Side-chain substitutions in a 63-residue minibinder against a bacterial glutathione-specific gamma-glutamylcyclotransferase

The target was glutathione-specific gamma-glutamylcyclotransferase from Bacteria, an enzyme that breaks down glutathione; the sequence used may be one domain of it. All structures and binding outcomes described here were computed, and none has been measured.

Target sequence: MTAPSPAPLWIFGYGSLIWRPAFAYAERRPAWVHGFDRRFWQGSPDHRGVPGRPGRVVTLLPAPEQARCWGAIYRVAPGHEAQVLATLDHRERGGYERYEVEAIVAADGERVPSVLVYVATPANPHWLGEAALEDIARQVARSVGPSGPNAEYVLRLAESLVEMGARDDHVEALAALVARECQARG
Starting design: EMEFMSITLKNGDIVEVPAWIFKETAEDLGNEYVRQMKEEGKDYTLEEVYDFVLDQIINIILQ

Predicted structure:
């Protein structure tokens, strides 16, 4: 009698995980999820900005089912599941909530159920919420934190989505505005 | 090749963080904590600085 194989643990990355995964993984697949919009409504006073001058990073907002949010799904390396979950679930104490979603693999349309995603909500202490895209771009262009310029984050996200063949009109528009702001200042 | 640090938090949880994030951010995060404490007129220990830095690094991972 043998133990059944453990079910794979999948994580959906929609921000920096797309270009810089931060946990051990065995597999990475470009994918999208239904029913979410990606928005730069989460504040970053501790890595893409400083207290009093926070940067902006992405979170997900509920949206109509037809909405698609592109990113990557990662299968956590076998044997690392508990440590990875402990690391990621620590963020729930900081105002991120964990959900389970179905992801659709870009290459073949495979449905992957029960993929975990971590989302900042208005209850997050650093939530900034909605602002005009031009105001977000100006904020991003001025913000620098321990992880580097906020503009780098936005431009890397836009580049990474294009490289995987994804379209995100919101990210594309913001990246264009940020690039213009950075050129005007420098 | 990604290198990881296993860290035991005060609550007993063991977490894994990539070494690169520590290298890139730890000094600046530590300096920011110290700056905040000085502005508030509060004492701090090196252990408290380290604990703050680890908590912030974990928060950065998914952003």
């Amino acid at each position: 009698m043998t133990a059944p194989s453990p079910a794979p643990l999948w994580i959906f990355g929609y921000g920096s995980l797309i270009w810089r995964p931060a946990f051990a993984y065995a597999e990475r697949r470009p994918a999208w999820v239904h029913g979410f919009d990606r928005r730069f409504w989460q504040g970053s006073p501790d890595h893409r900005g400083v207290p009093g001058r926070p940067g902006r990073v992405v979170t997900l907002l509920p949206a109509p089912e037809q909405a698609r949010c592109w990113g990557a799904i990662y299968r956590v390396a076998p044997g690392h599941e508990a440590q990875v979950l402990a690391t990621l679930d620590h963020r729930e104490r900081g105002g991120y909530e964990r959900y389970e979603v179905e992801a659709i693999v870009a290459a073949d349309g495979e449905r992957v159920p029960s993929v975990l995603v971590y989302v900042a909500t208005p209850a997050n202490p650093h939530w900034l919420g909605e602002a005009a895209l031009e105001d977000i771009a100006r904020q991003v262009a001025r913000s620098v934190g321990p992880s580097g310029p906020n503009a780098e984050y936005v431009l890397r996200l836009a580049e990474s989505l294009v490289e995987m063949g994804a379209r995100d009109d919101h990210v594309e528009a913001l990246a264009a505005l940020v690039a213009r702001e950075c050129q005007a200042r420098g | 090749e990604m290198e990881f640090m296993s860290i035991t938090l005060k609550n007993g949880d063991i977490v894994e963080v990539p070494a690169w994030i520590f290298k890139e951010t730890a000094e600046d995060l530590g300096n920011e904590y110290v700056r905040q404490m000085k502005e508030e007129g509060k004492d701090y220990t090196l252990e408290e600085v380290y604990d703050f830095v680890l908590d912030q690094i974990i928060n950065i991972i998914l952003q």

The starting design was modelled as two strands followed by two helices. Its strands lay along target residues P21 to A24 and A86 to H90, with F4 against F23 and A24, V15 against A86 and T87, and E16 hydrogen-bonded to H80. In helix 1, W20 packed on R20, E24 formed a salt bridge with the same arginine, and T25, D28 and L29 met P146. Helix 2 placed I58 on T87 and H90, and I60 on H47. The C-terminal residues L62 and Q63 reached L17, R91 and Y153. This design served as the first reference; each candidate was compared with the reference of its moment and replaced it only if favored.

The first candidate combined I14E, W20F and Q63E. In the reference, strand residue I14 made only marginal contact with Q83 and A86, W20 covered R20, and C-terminal Q63 packed on H47 and V57 while its backbone hydrogen-bonded to Y153. The candidate underperformed in silico, and the reference was retained. Its pose was too uncertain to show new contacts. Replacing a greasy isoleucine with a charged glutamate may have contributed, but the three effects could not be separated.

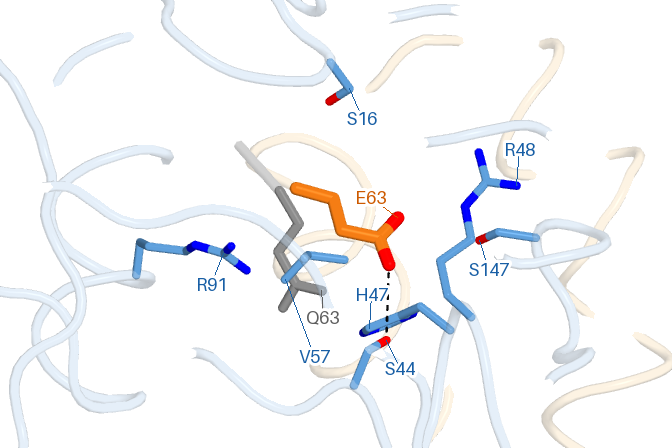
Close-up of Q63E, with the old side chain in gray, the new one in orange and target residues including S44, H47, V57 and R91 in blue. Each close-up shows one of several predicted models, with close polar atoms joined by dashes; the text goes by what most predictions agree on, which may be fewer bonds.

W20F was then tested alone. W20, in helix 1, packed on target R20. The substitution was disfavored by the calculation, so tryptophan stayed in the reference. No reliable pose was available for F20; the likely reason is that phenylalanine, though still aromatic, is smaller and offers less surface to the arginine.

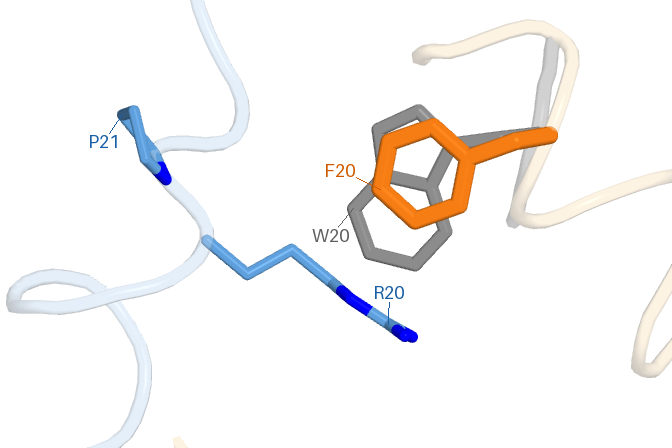
Close-up of W20F beside target residues R20 and P21.

Q63F was also examined by itself. Q63 lay against H47 and V57, with its backbone hydrogen-bonded to Y153. This candidate was expected to be a weaker binder, and the reference did not change. The new contacts could not be read with confidence. Phenylalanine gives up the polar amide of glutamine, which may suit a neighborhood containing H47 and Y153 less well.

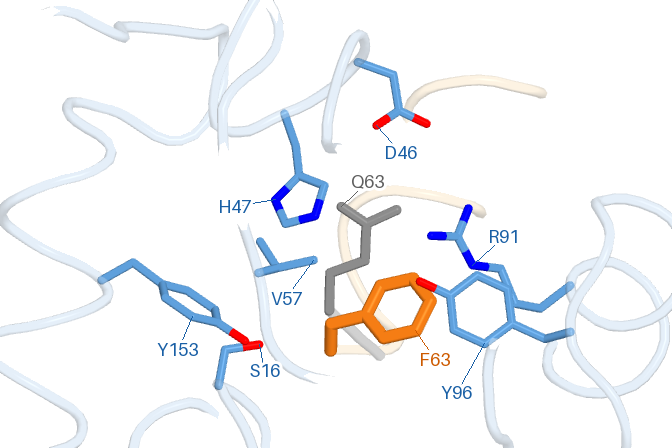
Close-up of Q63F, with target residues including D46, H47, V57 and Y153.

Another candidate carried F4Y, N59H and Q63E. F4 packed on F23 and A24 from strand 1; N59, in helix 2, used its backbone to hydrogen-bond to R91; Q63 made the contacts already described. Together the substitutions were expected to reduce affinity, and the reference was kept. The modelled pose was unclear. F4Y adds a polar hydroxyl to a side chain that had faced a largely nonpolar patch, a possible cost, but no single substitution can be blamed.

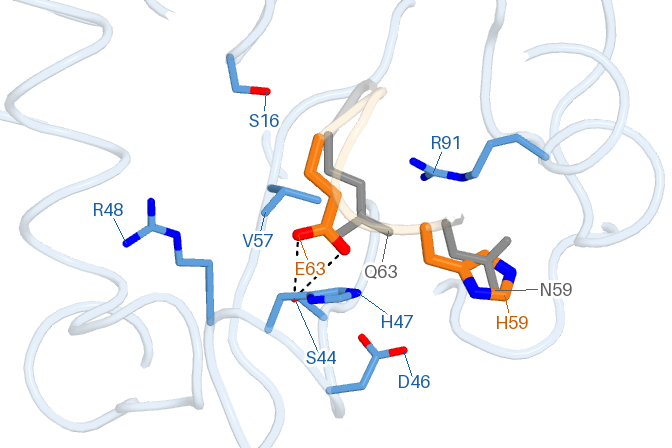
Close-up of Q63E and N59H, with target residues including S44, H47, V57 and R91.

E32L, I60L and L62K were combined next. E32 packed on P51 from helix 1, I60 on H47 from helix 2, and L62 on L17, L88, R91 and Y118 from the C-terminal loop. The set was expected to hurt binding, and it was not carried forward. No dependable new contacts emerged. L62K would put a positive charge near R91 and among greasy residues, a plausible liability, although the other two changes were never separated from it.

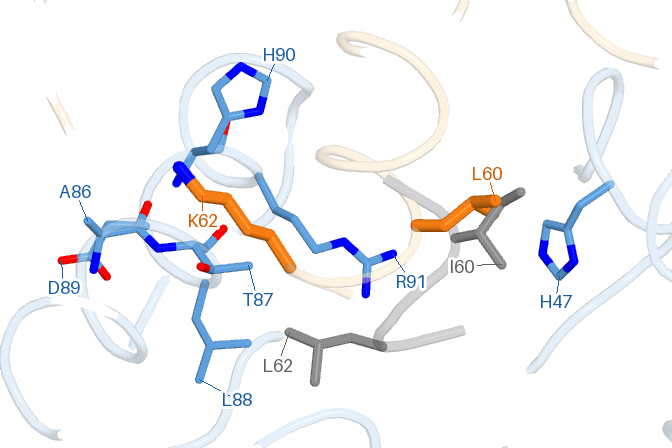
Close-up of I60L and L62K, laid onto the earlier design's pose, with target residues including H47, L88 and R91.

A further candidate joined E47K, Q56M and Q63E. In helix 2, E47 had no steady contact with the target, while Q56 packed on D46; Q63 was again the residue touching H47 and V57. The calculation placed this candidate below the reference, which therefore stood. Its pose could not be trusted in detail, and the earlier contacts do not show which change was responsible.

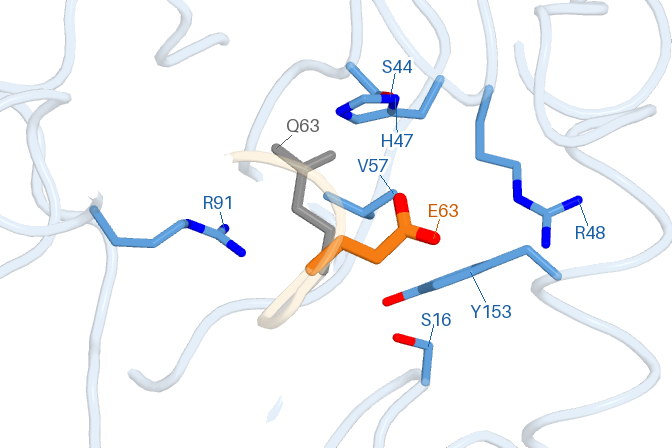
Close-up of Q63E, with target residues including S44, H47, V57 and Y153.

The single substitution E32M changed a helix 1 residue that packed on target P51. It strongly outperformed the reference in silico and became the new reference. M32 still packed on P51, and nearby L29 gained a contact with D46. A flexible, uncharged methionine probably suits the nonpolar surface of proline better than a charged glutamate does.

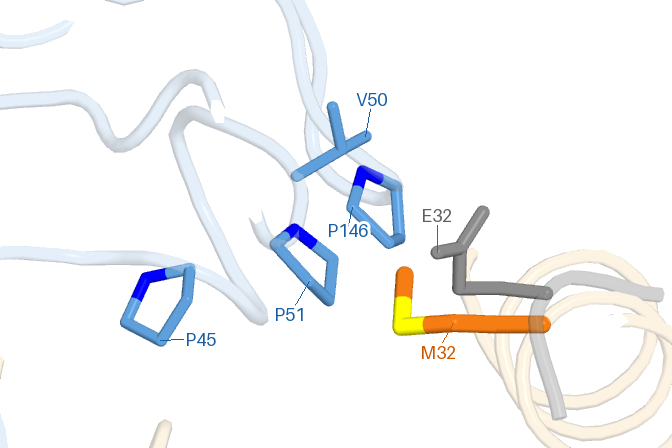
Close-up of E32M, with target residues P45, V50, P51 and P146.

With M32 in place, T25L was tried. T25, one of the helix 1 residues at the edge of the site, packed on P146 and S147. The candidate was expected to be a weaker binder, and T25 remained. L25 touched the same two residues, while M2 packed on P21 and M32 on D46. The contacts therefore do not explain the loss; more contacts did not mean a better prediction.

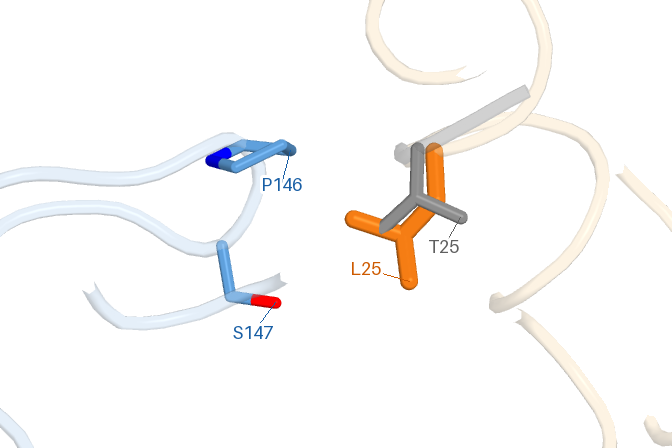
Close-up of T25L beside target residues P146 and S147.

V15T, T25F and D28W were introduced together. V15 packed on A86 and T87 from strand 2, T25 on P146 and S147, and D28 on P146. The candidate underperformed by a wide margin in silico, leaving the reference unchanged. No clear pose was obtained. Two much larger aromatic side chains near P146 may have been hard to accommodate, but the part played by V15T is unknown.

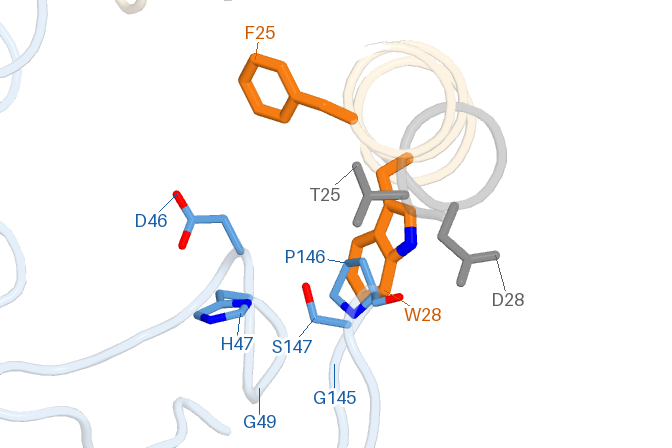
Close-up of T25F and D28W, laid onto the earlier design's pose, with target residues including D46, P146 and S147.

The following candidate contained T25Y, L62W and Q63F. T25 occupied the P146 and S147 edge, and L62 the patch formed by L17, L88, R91 and Y118. Q63 now hydrogen-bonded to S44 and D46, in addition to packing on H47 and V57 and bonding to Y153 through its backbone. The combination was heavily disfavored by the calculation, and the reference was retained. New contacts were unresolved. Q63F removes a side chain able to hydrogen-bond, which may account for part of the loss.

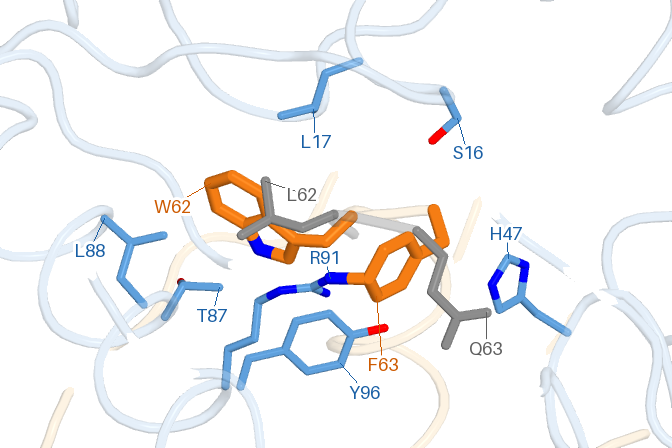
Close-up of Q63F and L62W, with target residues including L17, H47, L88 and R91.

F4V, D55Q and I60Q formed another set. F4 packed on F23 and A24, D55 in helix 2 hydrogen-bonded to H90, and I60 packed on D46 and H47. The substitutions were expected to reduce affinity greatly, so none was kept. The pose was again uncertain. F4V surrenders an aromatic ring and much of its surface, one likely contributor among three inseparable changes.

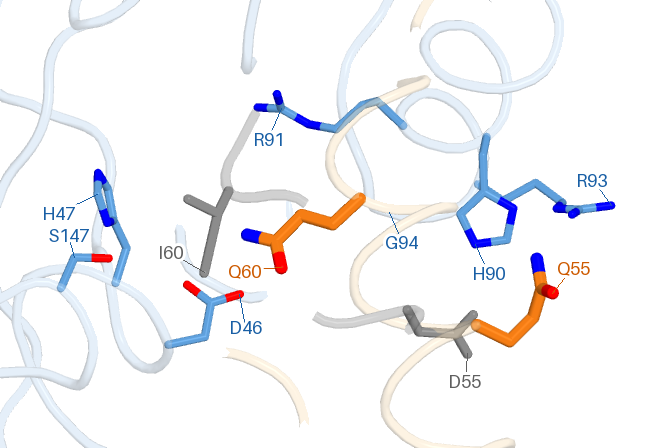
Close-up of I60Q and D55Q, laid onto the earlier design's pose, with target residues including D46, H47 and H90.

V15Y, T25F and M32V were then combined. V15 faced A86 and T87, T25 faced P146 and S147, and M32 lay on P51. This candidate was expected to be a far weaker binder, and the reference held. Its contacts could not be assigned. Valine is shorter than methionine and may cover P51 less fully, but the loss cannot be divided among the three positions.

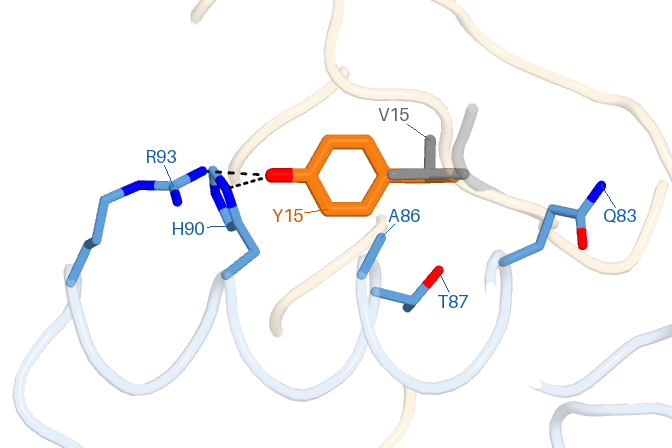
Close-up of V15Y, with target residues including Q83, A86, T87 and H90.

P18V, Q56K and I60K came next. P18 packed on A22 from the end of strand 2, Q56 on D46, and I60 on D46 and H47. Computed performance fell far below that of the reference, which was left as it was. No firm pose was available. Lysine can attract the negative charge of D46, yet any such benefit did not rescue the set; losing the greasy side chain of I60 may have mattered.

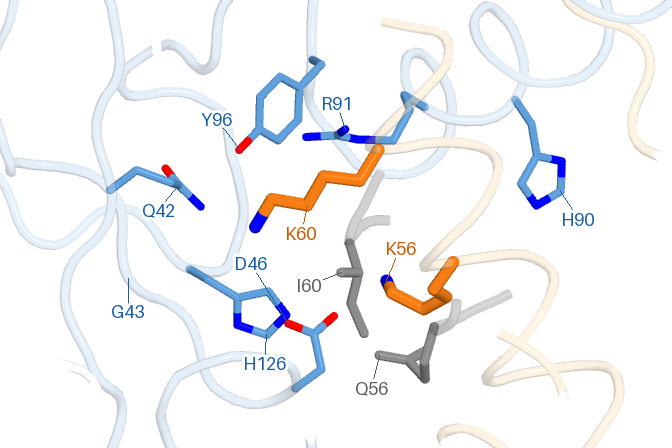
Close-up of I60K and Q56K, laid onto the earlier design's pose, with target residues including D46, H90 and R91.

N59M was tested alone. N59 contacted R91 through a backbone hydrogen bond. The substitution was expected to hurt substantially, and N59 stayed in the reference. M59 nevertheless kept that backbone bond and added packing on R91 and G94, while M2 gained contact with P21. Nothing in these contacts explains the prediction.

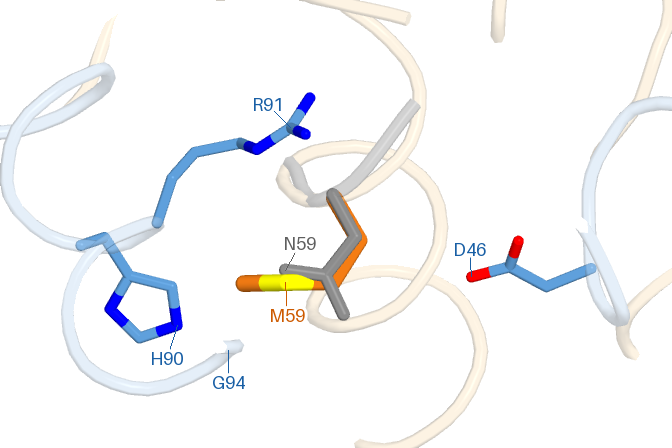
Close-up of N59M, with target residues D46, H90, R91 and G94.

L62F was also tested alone, changing the loop residue that packed on L17, L88, R91 and Y118. Predicted binding was essentially unchanged, and the reference kept L62. F62 retained L17, L88 and R91, gained F23 and T87, and lost Y118. Elsewhere, Q63 exchanged a hydrogen bond to S44 for one to Y96, and E16 lost its packing on H80 and its backbone hydrogen bond to T87. The larger aromatic side chain may have brought gains that these losses offset.

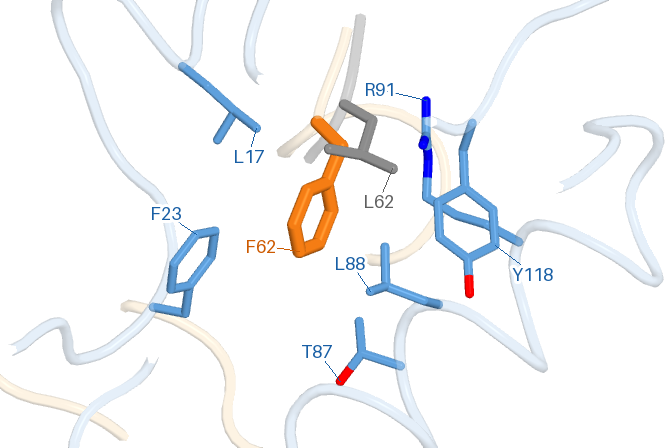
Close-up of L62F, with target residues including L17, F23, T87 and L88.

M2I, N59M and L62F were placed together on the reference. M2, near the N-terminus, made only fleeting contact with P21 and F23; N59 held R91 through its backbone; L62 packed on L17, L88, R91 and Y118. The candidate outperformed the reference in silico, and all three substitutions were carried forward. I2 packed on P21. M59 kept the backbone bond and packed on H90, R91, G94 and Y96, while F62 covered L17, A22, F23, T87, L88 and R91. F4 also reached A22, although the backbone bond from E16 to T87 was lost. Greater nonpolar coverage is a reasonable explanation, but M2I was never isolated, and the gain belongs to the set.

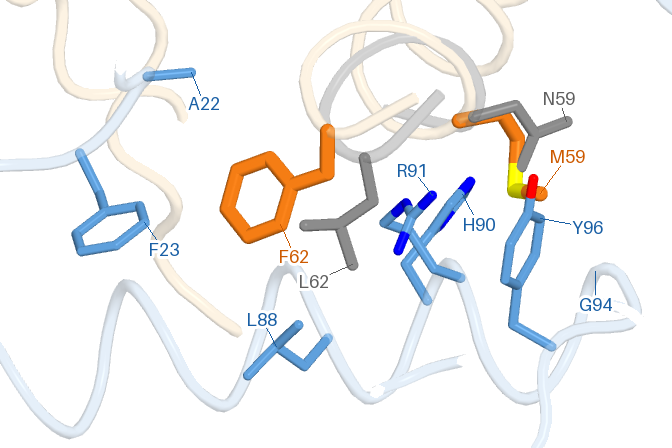
Close-up of L62F and N59M, with target residues including F23, L88, R91 and Y96.

The best design overall was this last one, which combined M2I, E32M, N59M and L62F and was expected to be a much stronger binder than the starting design.

Best design: EIEFMSITLKNGDIVEVPAWIFKETAEDLGNMYVRQMKEEGKDYTLEEVYDFVLDQIIMIIFQ

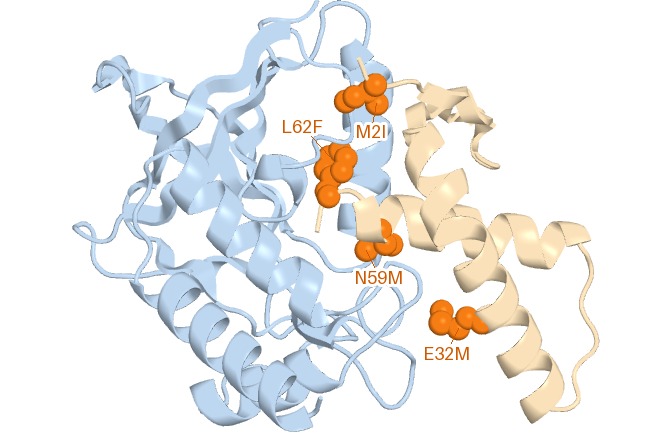
The whole complex, with the target in pale blue, the binder in pale orange and the side chains that differ from the start as orange spheres.

Taken together, the predictions favored a binder that covers the target's nonpolar patches while keeping a few well-placed polar groups. Position 32 gave the clearest lesson: a long, uncharged methionine against P51 was strongly preferred to glutamate, whereas leucine and valine appeared only in losing combinations. At position 62, a large nonpolar side chain suited the patch around L17, L88 and R91. Phenylalanine was neutral alone and part of a favored set; lysine and tryptophan occurred only in disfavored sets, so their own effects remain uncertain.

Position 59 depended on context. Methionine was strongly disfavored alone but accepted alongside I2 and F62, so it should be tested with its partners. W20 was best left as tryptophan over R20, T25 as a small threonine by P146 and S147, and Q63 as glutamine near H47 and Y153. Phenylalanine at 63 was disfavored alone, and glutamate there appeared only in losing sets. The E24 salt bridge with R20 and the E16 hydrogen bond to H80 persisted in the best design, but neither residue was varied, so their importance is inferred. The predictions advise caution with bulky aromatics near P146, with polar or charged replacements for I60, and with judging a substitution by its number of contacts.